The target was a rhodanese domain-containing protein from Thermodesulfobacteriota.

Target sequence: MSSAFVGSASHKISVVDLLADSSAILLDVRTTEEAETVKLDFVHHLTSLNIPLHCLPDQFKQISAEKRVGIFCPHSVRAAVAYTYLRTLGYDNVYVIEGGYAALVEEARPGKVLAKVGKR

Starting minibinder sequence: MNFDFSEFIKEFFKSLDNWSEEKQELFKKINEELFDLFEELGLLRYPEGRRKLFIKLLFFYKKLAKYSPEEVEKEFEEIKKKVRKMAEKIKKN

Co-folded model of the target and the binder:
Amino acid sequence: MSSAFVGSASHKISVVDLLADSSAILLDVRTTEEAETVKLDFVHHLTSLNIPLHCLPDQFKQISAEKRVGIFCPHSVRAAVAYTYLRTLGYDNVYVIEGGYAALVEEARPGKVLAKVGKR
Amino acid sequence: MNFDFSEFIKEFFKSLDNWSEEKQELFKKINEELFDLFEELGLLRYPEGRRKLFIKLLFFYKKLAKYSPEEVEKEFEEIKKKVRKMAEKIKKN
């Protein structure tokens, strides 16, 4: 078991833990149309990157291999596929965001974000 | 290796919105557990192992398009056992 905490660690990261890491990247694997229709711009303190799932083979190098990456899609299934793909390419700091859109909205509210990020 | 990830993703994407939440959750579980199993067994260190992982993910994707979650989950438990046995043979050689 080469890295028990990597291999046996959750594929997932809570929204709380993701937002607590100000260097983390929010990777949105929704289509461009979805991202423009329901924007994630309320997540102001994280770098965000929209790479639709079908574009990952061509664009994965834009994703930092060193920073923590939270992968988002509304129902998590696309994020799970993206996770597996990126892990096989050597991206070991990627996670699927738990709770989908609702959790992200709830924890990214301005009052909650200030309590977590501003006081760290 | 030469697995066509783009073609796999396009096929998967066509069906996603038509799956029940139960099927989506099961596929997510299958994806997580297969990845963990292949990683635990050292199969992801070489291209053939990575290719086999995606072939098995595509297999279960196609199964969930046609079969109930219960049927697919039962088959998945059997496949995990077979993967473990195969990995044991490889390590002994």

All structures and effects on binding were predicted by computer, not measured.

## Round 1: F35E and D36Y

With F35E and D36Y in its second helix, the binder was predicted to bind worse than the starting design, which remained the reference, the best design so far. F35 had rested against the target's H11, Y83, T84 and R87. The glutamate made hydrogen bonds to H11 and Y83 but left the other two, while the tyrosine lost D36's hydrogen bond to H11 and found no lasting partner. Putting a charge in place of a nonpolar ring may have been costly, though either swap could have been responsible.

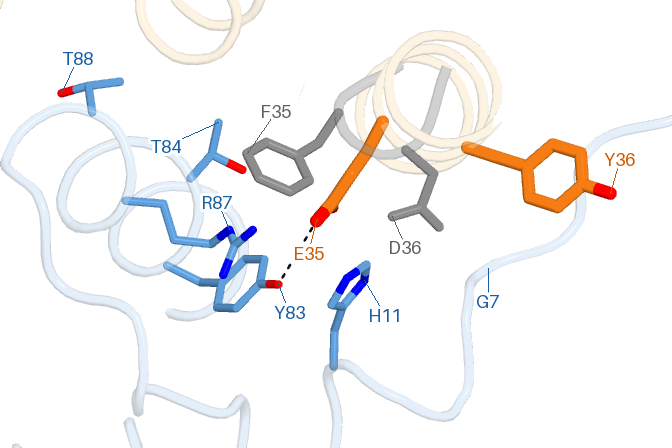
F35E and D36Y, with old side chains in gray, new ones in orange, and target residues including H11, Y83, T84 and R87 in blue. Throughout, dashed lines are the polar contacts of just the one model drawn; the description keeps to bonds found in a majority of the models.

## Round 2: F54W

The swap F54W, in the third helix, was predicted to bind worse and was dropped. The phenylalanine had lain against the target's T84, Y85 and T88, whereas tryptophan kept only the two threonines. The binder also shifted, and its L53 came away from T84, suggesting that the larger ring did not fit the same space.

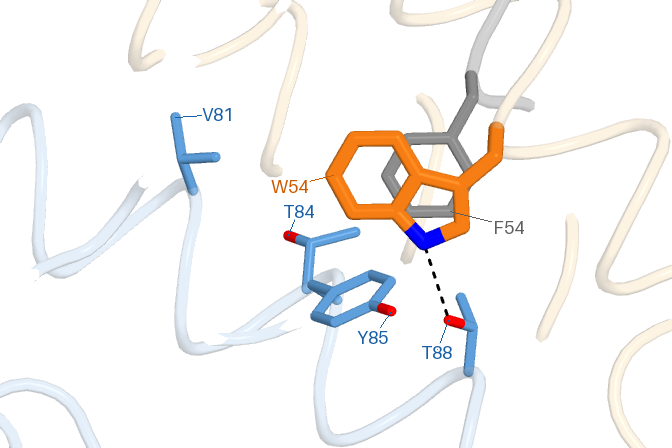
F54W beside the target's V81, T84, Y85 and T88.

## Round 3: Q24L and F35H

Pairing Q24L with F35H in the second helix left predicted binding about the same, so the reference stood. Position 24 only grazed the target before and after. The histidine kept the target's H11 and Y83 but not T84 or R87, and the binder's N31 and D36 each lost a hydrogen bond. New packing by the binder's R50 and R51 may have offset those losses.

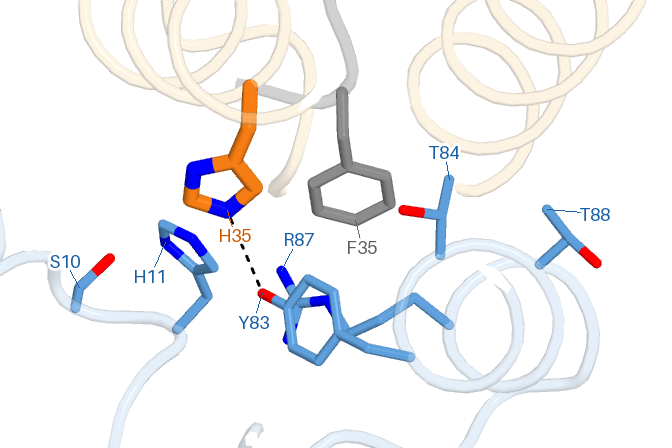
F35H with nearby target residues, including H11, Y83, T84 and R87.

## Round 4: F5M and E32R

F5M in the first helix and E32R in the second gave a design predicted to bind worse, and neither was kept. Position 5 had no lasting contact in either form. E32 had formed a salt bridge with the target's K12, which a positive arginine could not replace, although it lay against the target's V6 and H11. The binder's D36 also lost its hydrogen bond to H11. The missing charge pair was a plausible cause, but F5M may have contributed.

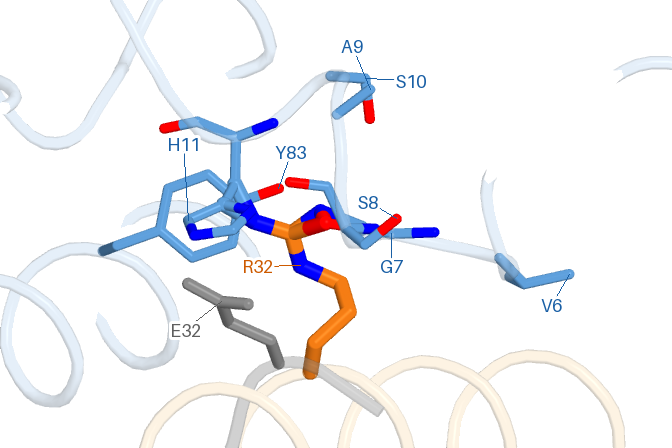
E32R near the target's Y83 and the stretch from V6 to H11.

## Round 5: E40Y and F54I

This round combined E40Y in the second helix with F54I in the third. It was predicted to bind worse and was set aside. Neither residue at position 40 engaged the target. Of F54's three target partners, isoleucine retained only T88, and the binder moved, its R50 and L53 losing their packing too. A shorter, branched side chain probably could not cover the surface that the flat ring had spanned.

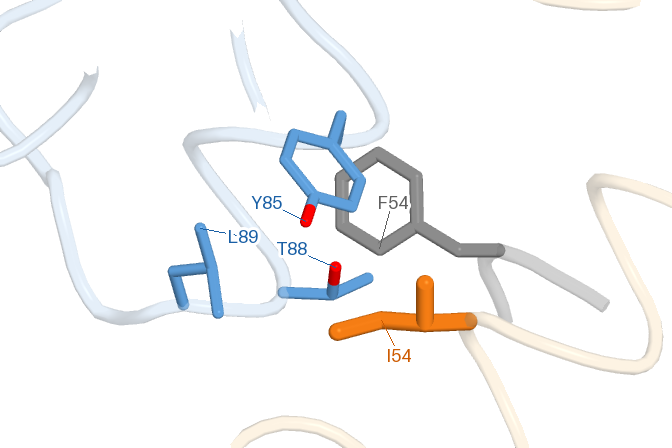
F54I by the target's Y85, T88 and L89, with the old binder overlaid on the new pose.

## Round 6: Q24M

On its own, Q24M in the second helix made predicted binding worse, so glutamine stayed. Q24 had only brushed the target's H75 and V77. Methionine settled against V77, but the binder's L16 lost its contact with that same valine. The new side chain seemed to trade one nonpolar contact for another instead of adding to the interface.

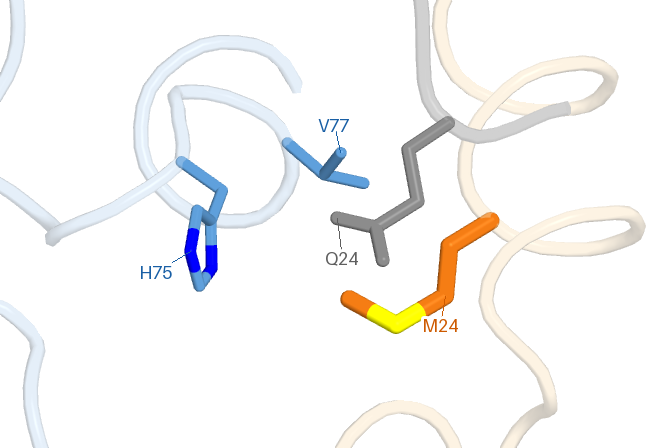
Q24M next to the target's H75 and V77.

## Round 7: D36H

The binder carrying D36H was predicted to bind worse, leaving the reference unchanged. Aspartate had both touched the target's H11 and hydrogen-bonded to it, while histidine made no lasting contact. The binder shifted, its L16 left the target's V77, and its R50 came close to the target's R87, another positive charge. The short, acidic side chain may have helped hold the second helix in place.

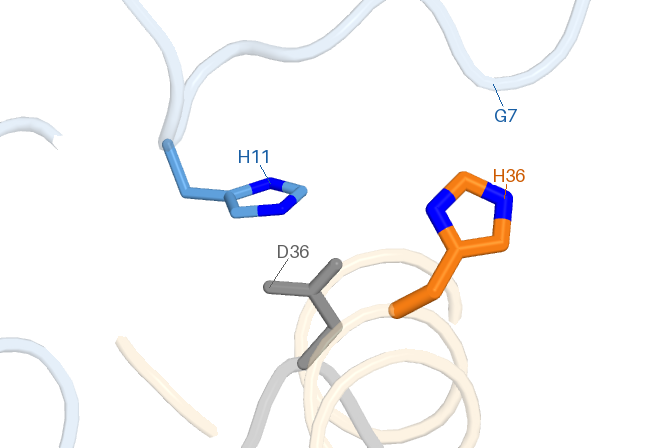
D36H alongside the target's G7 and H11.

## Round 8: F8T and E40S

Predicted binding was essentially unchanged by F8T in the first helix and E40S in the second, and neither was adopted. These positions had no persistent contact with the target before or after, which was consistent with the outcome.

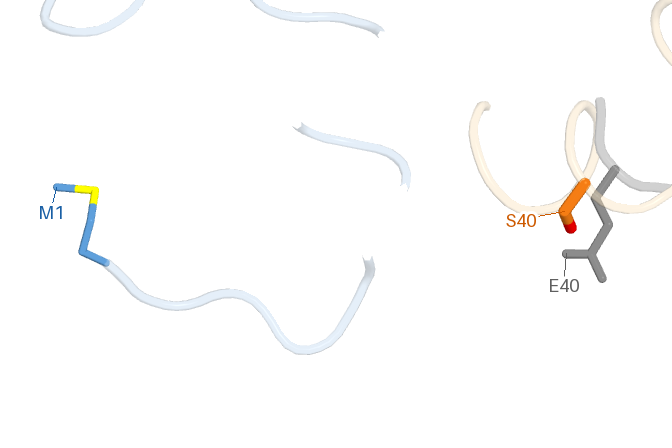
E40S shown with the target's M1.

## Round 9: F35M

Next came F35M, which was predicted to bind worse than the reference and was not retained. The flexible, nonpolar methionine preserved contact with the target's Y83, T84 and R87 but missed H11. Elsewhere, the binder's L53 left the target's T84, and its K10 reached the target's H54. In this design, the lost packing apparently outweighed the gain.

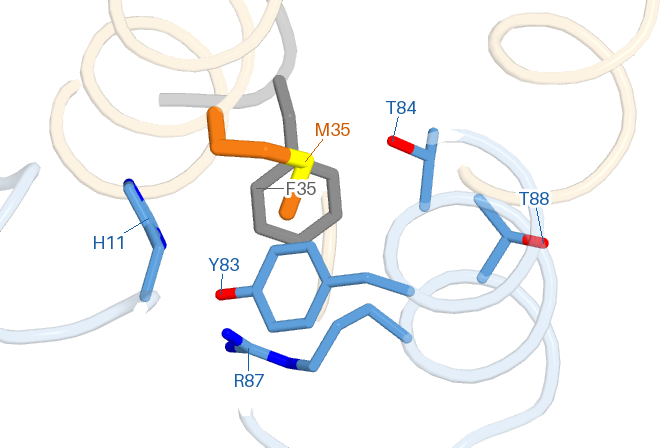
F35M among the target's H11, Y83, T84, R87 and T88.

## Round 10: K28I

The second-helix swap K28I led to worse predicted binding and was discarded. Lysine had leaned on the target's S76, but isoleucine only skimmed S76 and A80. As the binder repositioned, its F35 lost the target's H11 and its F54 lost the target's T88. Lysine's reach and polar tip probably suited the serine better than a short hydrocarbon branch did.

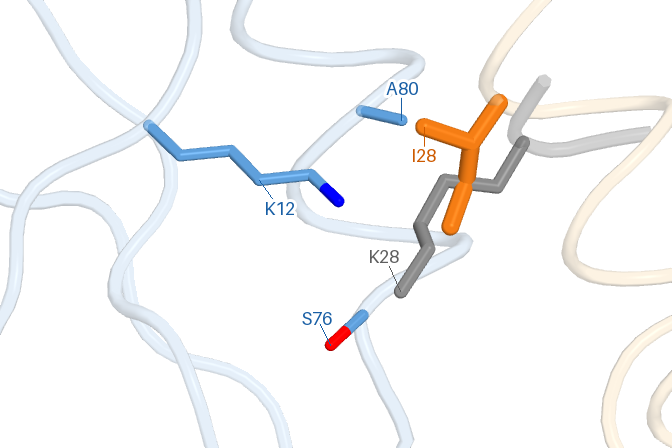
K28I near the target's K12, S76 and A80.

## Round 11: F27L and R45N

Together, F27L in the second helix and R45N in the following loop were predicted to bind worse, and the reference held. Position 27 moved from the target's V81 to V77, and position 45, previously free of the target, just brushed V6 and S8. The binder shifted, losing the hydrogen bond from its N31 to the target's T84 and bringing its R50 near the like-charged target residue R87. That rearrangement may have been the cost, but it could not be assigned to one swap.

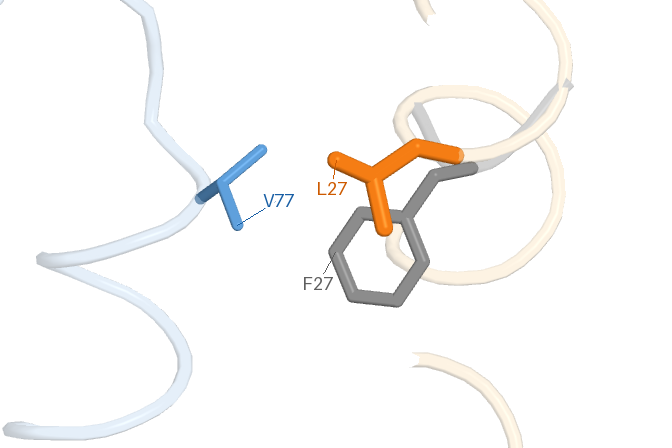
F27L beside the target's V77, with the old binder superimposed on the new pose.

## Round 12: F27I and E73L

With F27I in the second helix and E73L in the fourth, the design was predicted to bind better and became the new reference. Isoleucine only grazed the target's V81, where phenylalanine had made full contact, and position 73 stayed off the target. The binder's K28 gained a hydrogen bond to the target's S76, while its L53 left the target's T84. The new bond may have helped, but the contacts did not clearly explain the gain, and neither swap was tested alone.

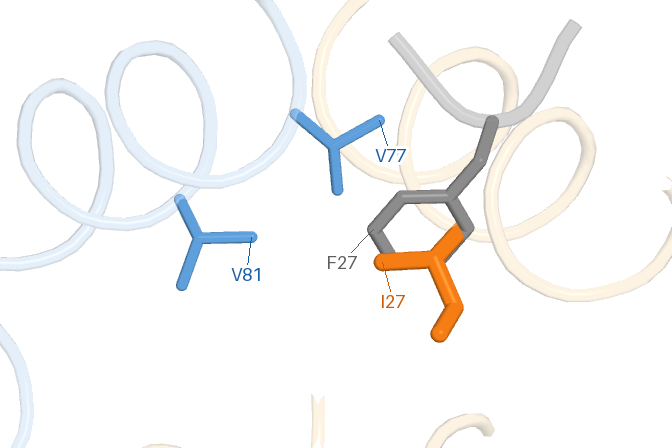
F27I facing the target's V77 and V81.

## Round 13: R50K

Made on the new reference, R50K in the third helix was predicted to bind about equally well and was not carried forward. Lysine kept arginine's contact with the target's T88 and added a salt bridge to the target's D92. Charge pairs at a protein surface compete with water, which may be why this one brought no clear benefit.

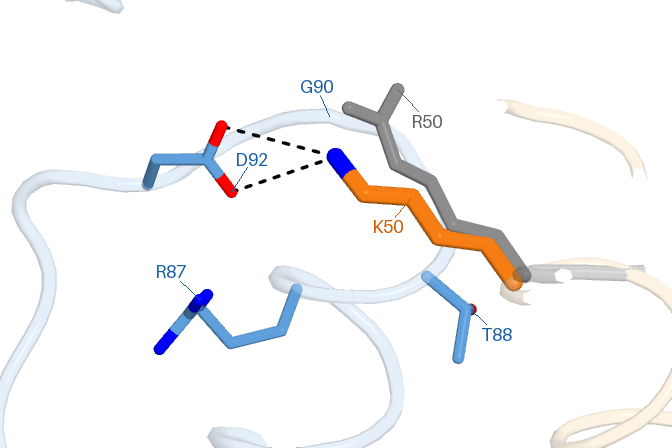
R50K with the target's R87, T88, G90 and D92.

## Round 14: R50V and L53I

Two third-helix swaps, R50V and L53I, worsened predicted binding and were left behind. Valine touched the target's R87 as well as T88, and position 53 moved from the target's T88 to T84. The binder also shifted, so that its L16 lost the target's V77 and R78, and its D17 lost R78. The local gains seemed to come at the expense of the first helix.

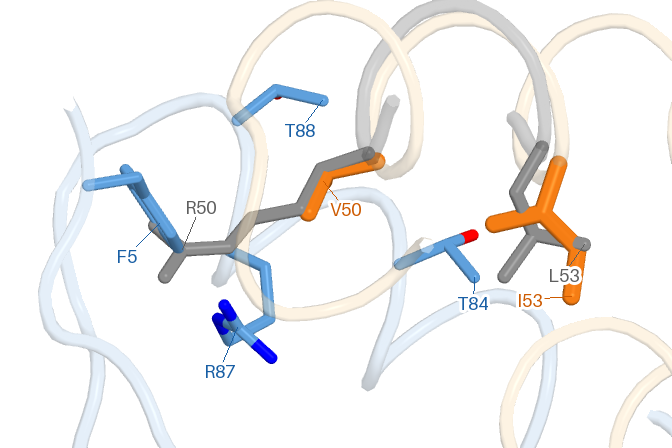
R50V and L53I by the target's F5, T84, R87 and T88, with the old binder aligned to the new pose.

## Round 15: F35W

The F35W variant was predicted to bind worse, so the reference stayed. In that reference, F35 touched the target's Y83 and R87. Tryptophan added H11 and T84, including a hydrogen bond to H11. However, the binder's E39 lost its salt bridge to the target's R87, its K28 lost the bond to S76, and its L53 left T88. The bulky ring probably made its own contacts by disturbing others.

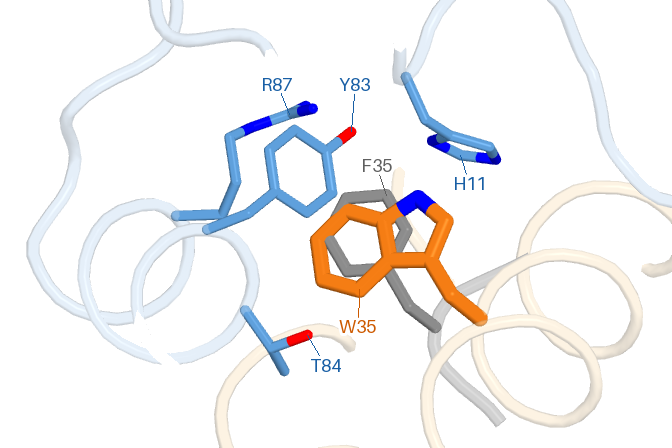
F35W amid the target's H11, Y83, T84 and R87.

## Round 16: F35M

F35M was tried again, now alongside F27I and E73L. It was predicted to bind better and became the reference. Methionine kept the target's Y83 and R87 and added T84. The binder's R50 also reached the target's G90, although its D17 lost packing against the target's R78.

Methionine had the same partners as in round 9, where the outcome was the opposite. One likely difference was what it replaced: the earlier phenylalanine had also covered H11 and T84, whereas this one had already let them go.

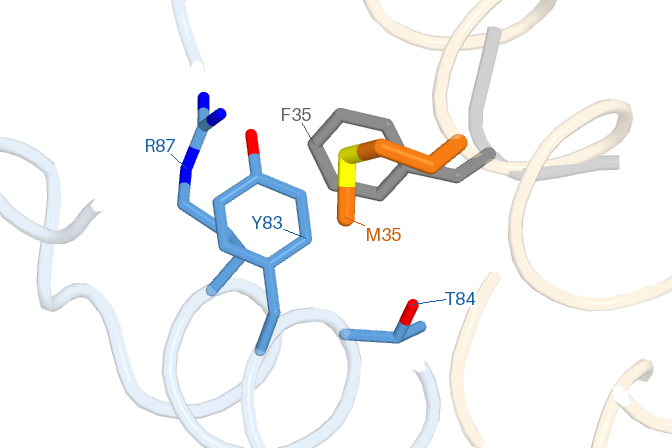
F35M against the target's Y83, T84 and R87.

## What the predictions favored

The best design came from round 16. It carried F27I, F35M and E73L and was predicted to bind far better than the starting design, with a confidently modelled interface.

Final sequence: MNFDFSEFIKEFFKSLDNWSEEKQELIKKINEELMDLFEELGLLRYPEGRRKLFIKLLFFYKKLAKYSPEEVLKEFEEIKKKVRKMAEKIKKN

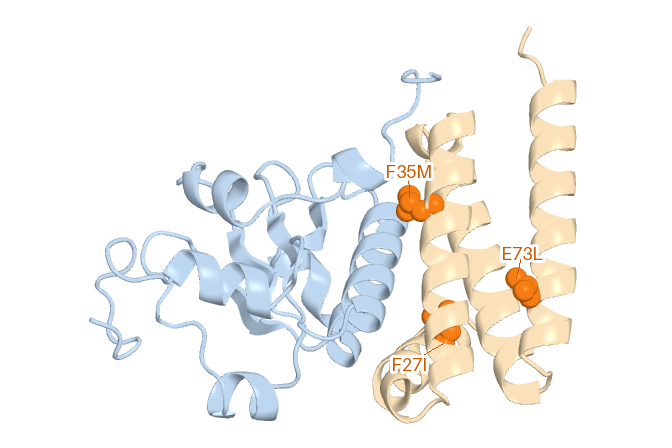
The final complex, with the target in pale blue, the binder in pale orange, and the side chains changed by F27I, F35M and E73L as orange spheres.

The predictions favored nonpolar cover along the target helix running from S76 to L89. The binder's L16 and I27 met V77, M35 lay across Y83, T84 and R87, and L53, F54 and L57 together covered T84, Y85 and T88. The binder's F13 linked V81 and Y85 on that helix to the target's L53, H54 and P57.

Around this core, the favored design supplied complementary polar groups. Salt bridges joined the binder's K10, D17 and E39 to the target's D58, R78 and R87, respectively. The binder's Q24, K28 and N31 likewise hydrogen-bonded to the target's H75, S76 and T84.

For a binder to this surface, the predictions favored phenylalanine at 54, a long polar lysine at 28, glutamine over methionine at 24, and methionine at 35 once F27I and E73L were present. They argued against tryptophan at 35 or 54 and, at least in the starting design, against giving up the acid at 36 and possibly at 32. Swaps that shifted the whole binder were consistently predicted to bind worse, even when they made new contacts.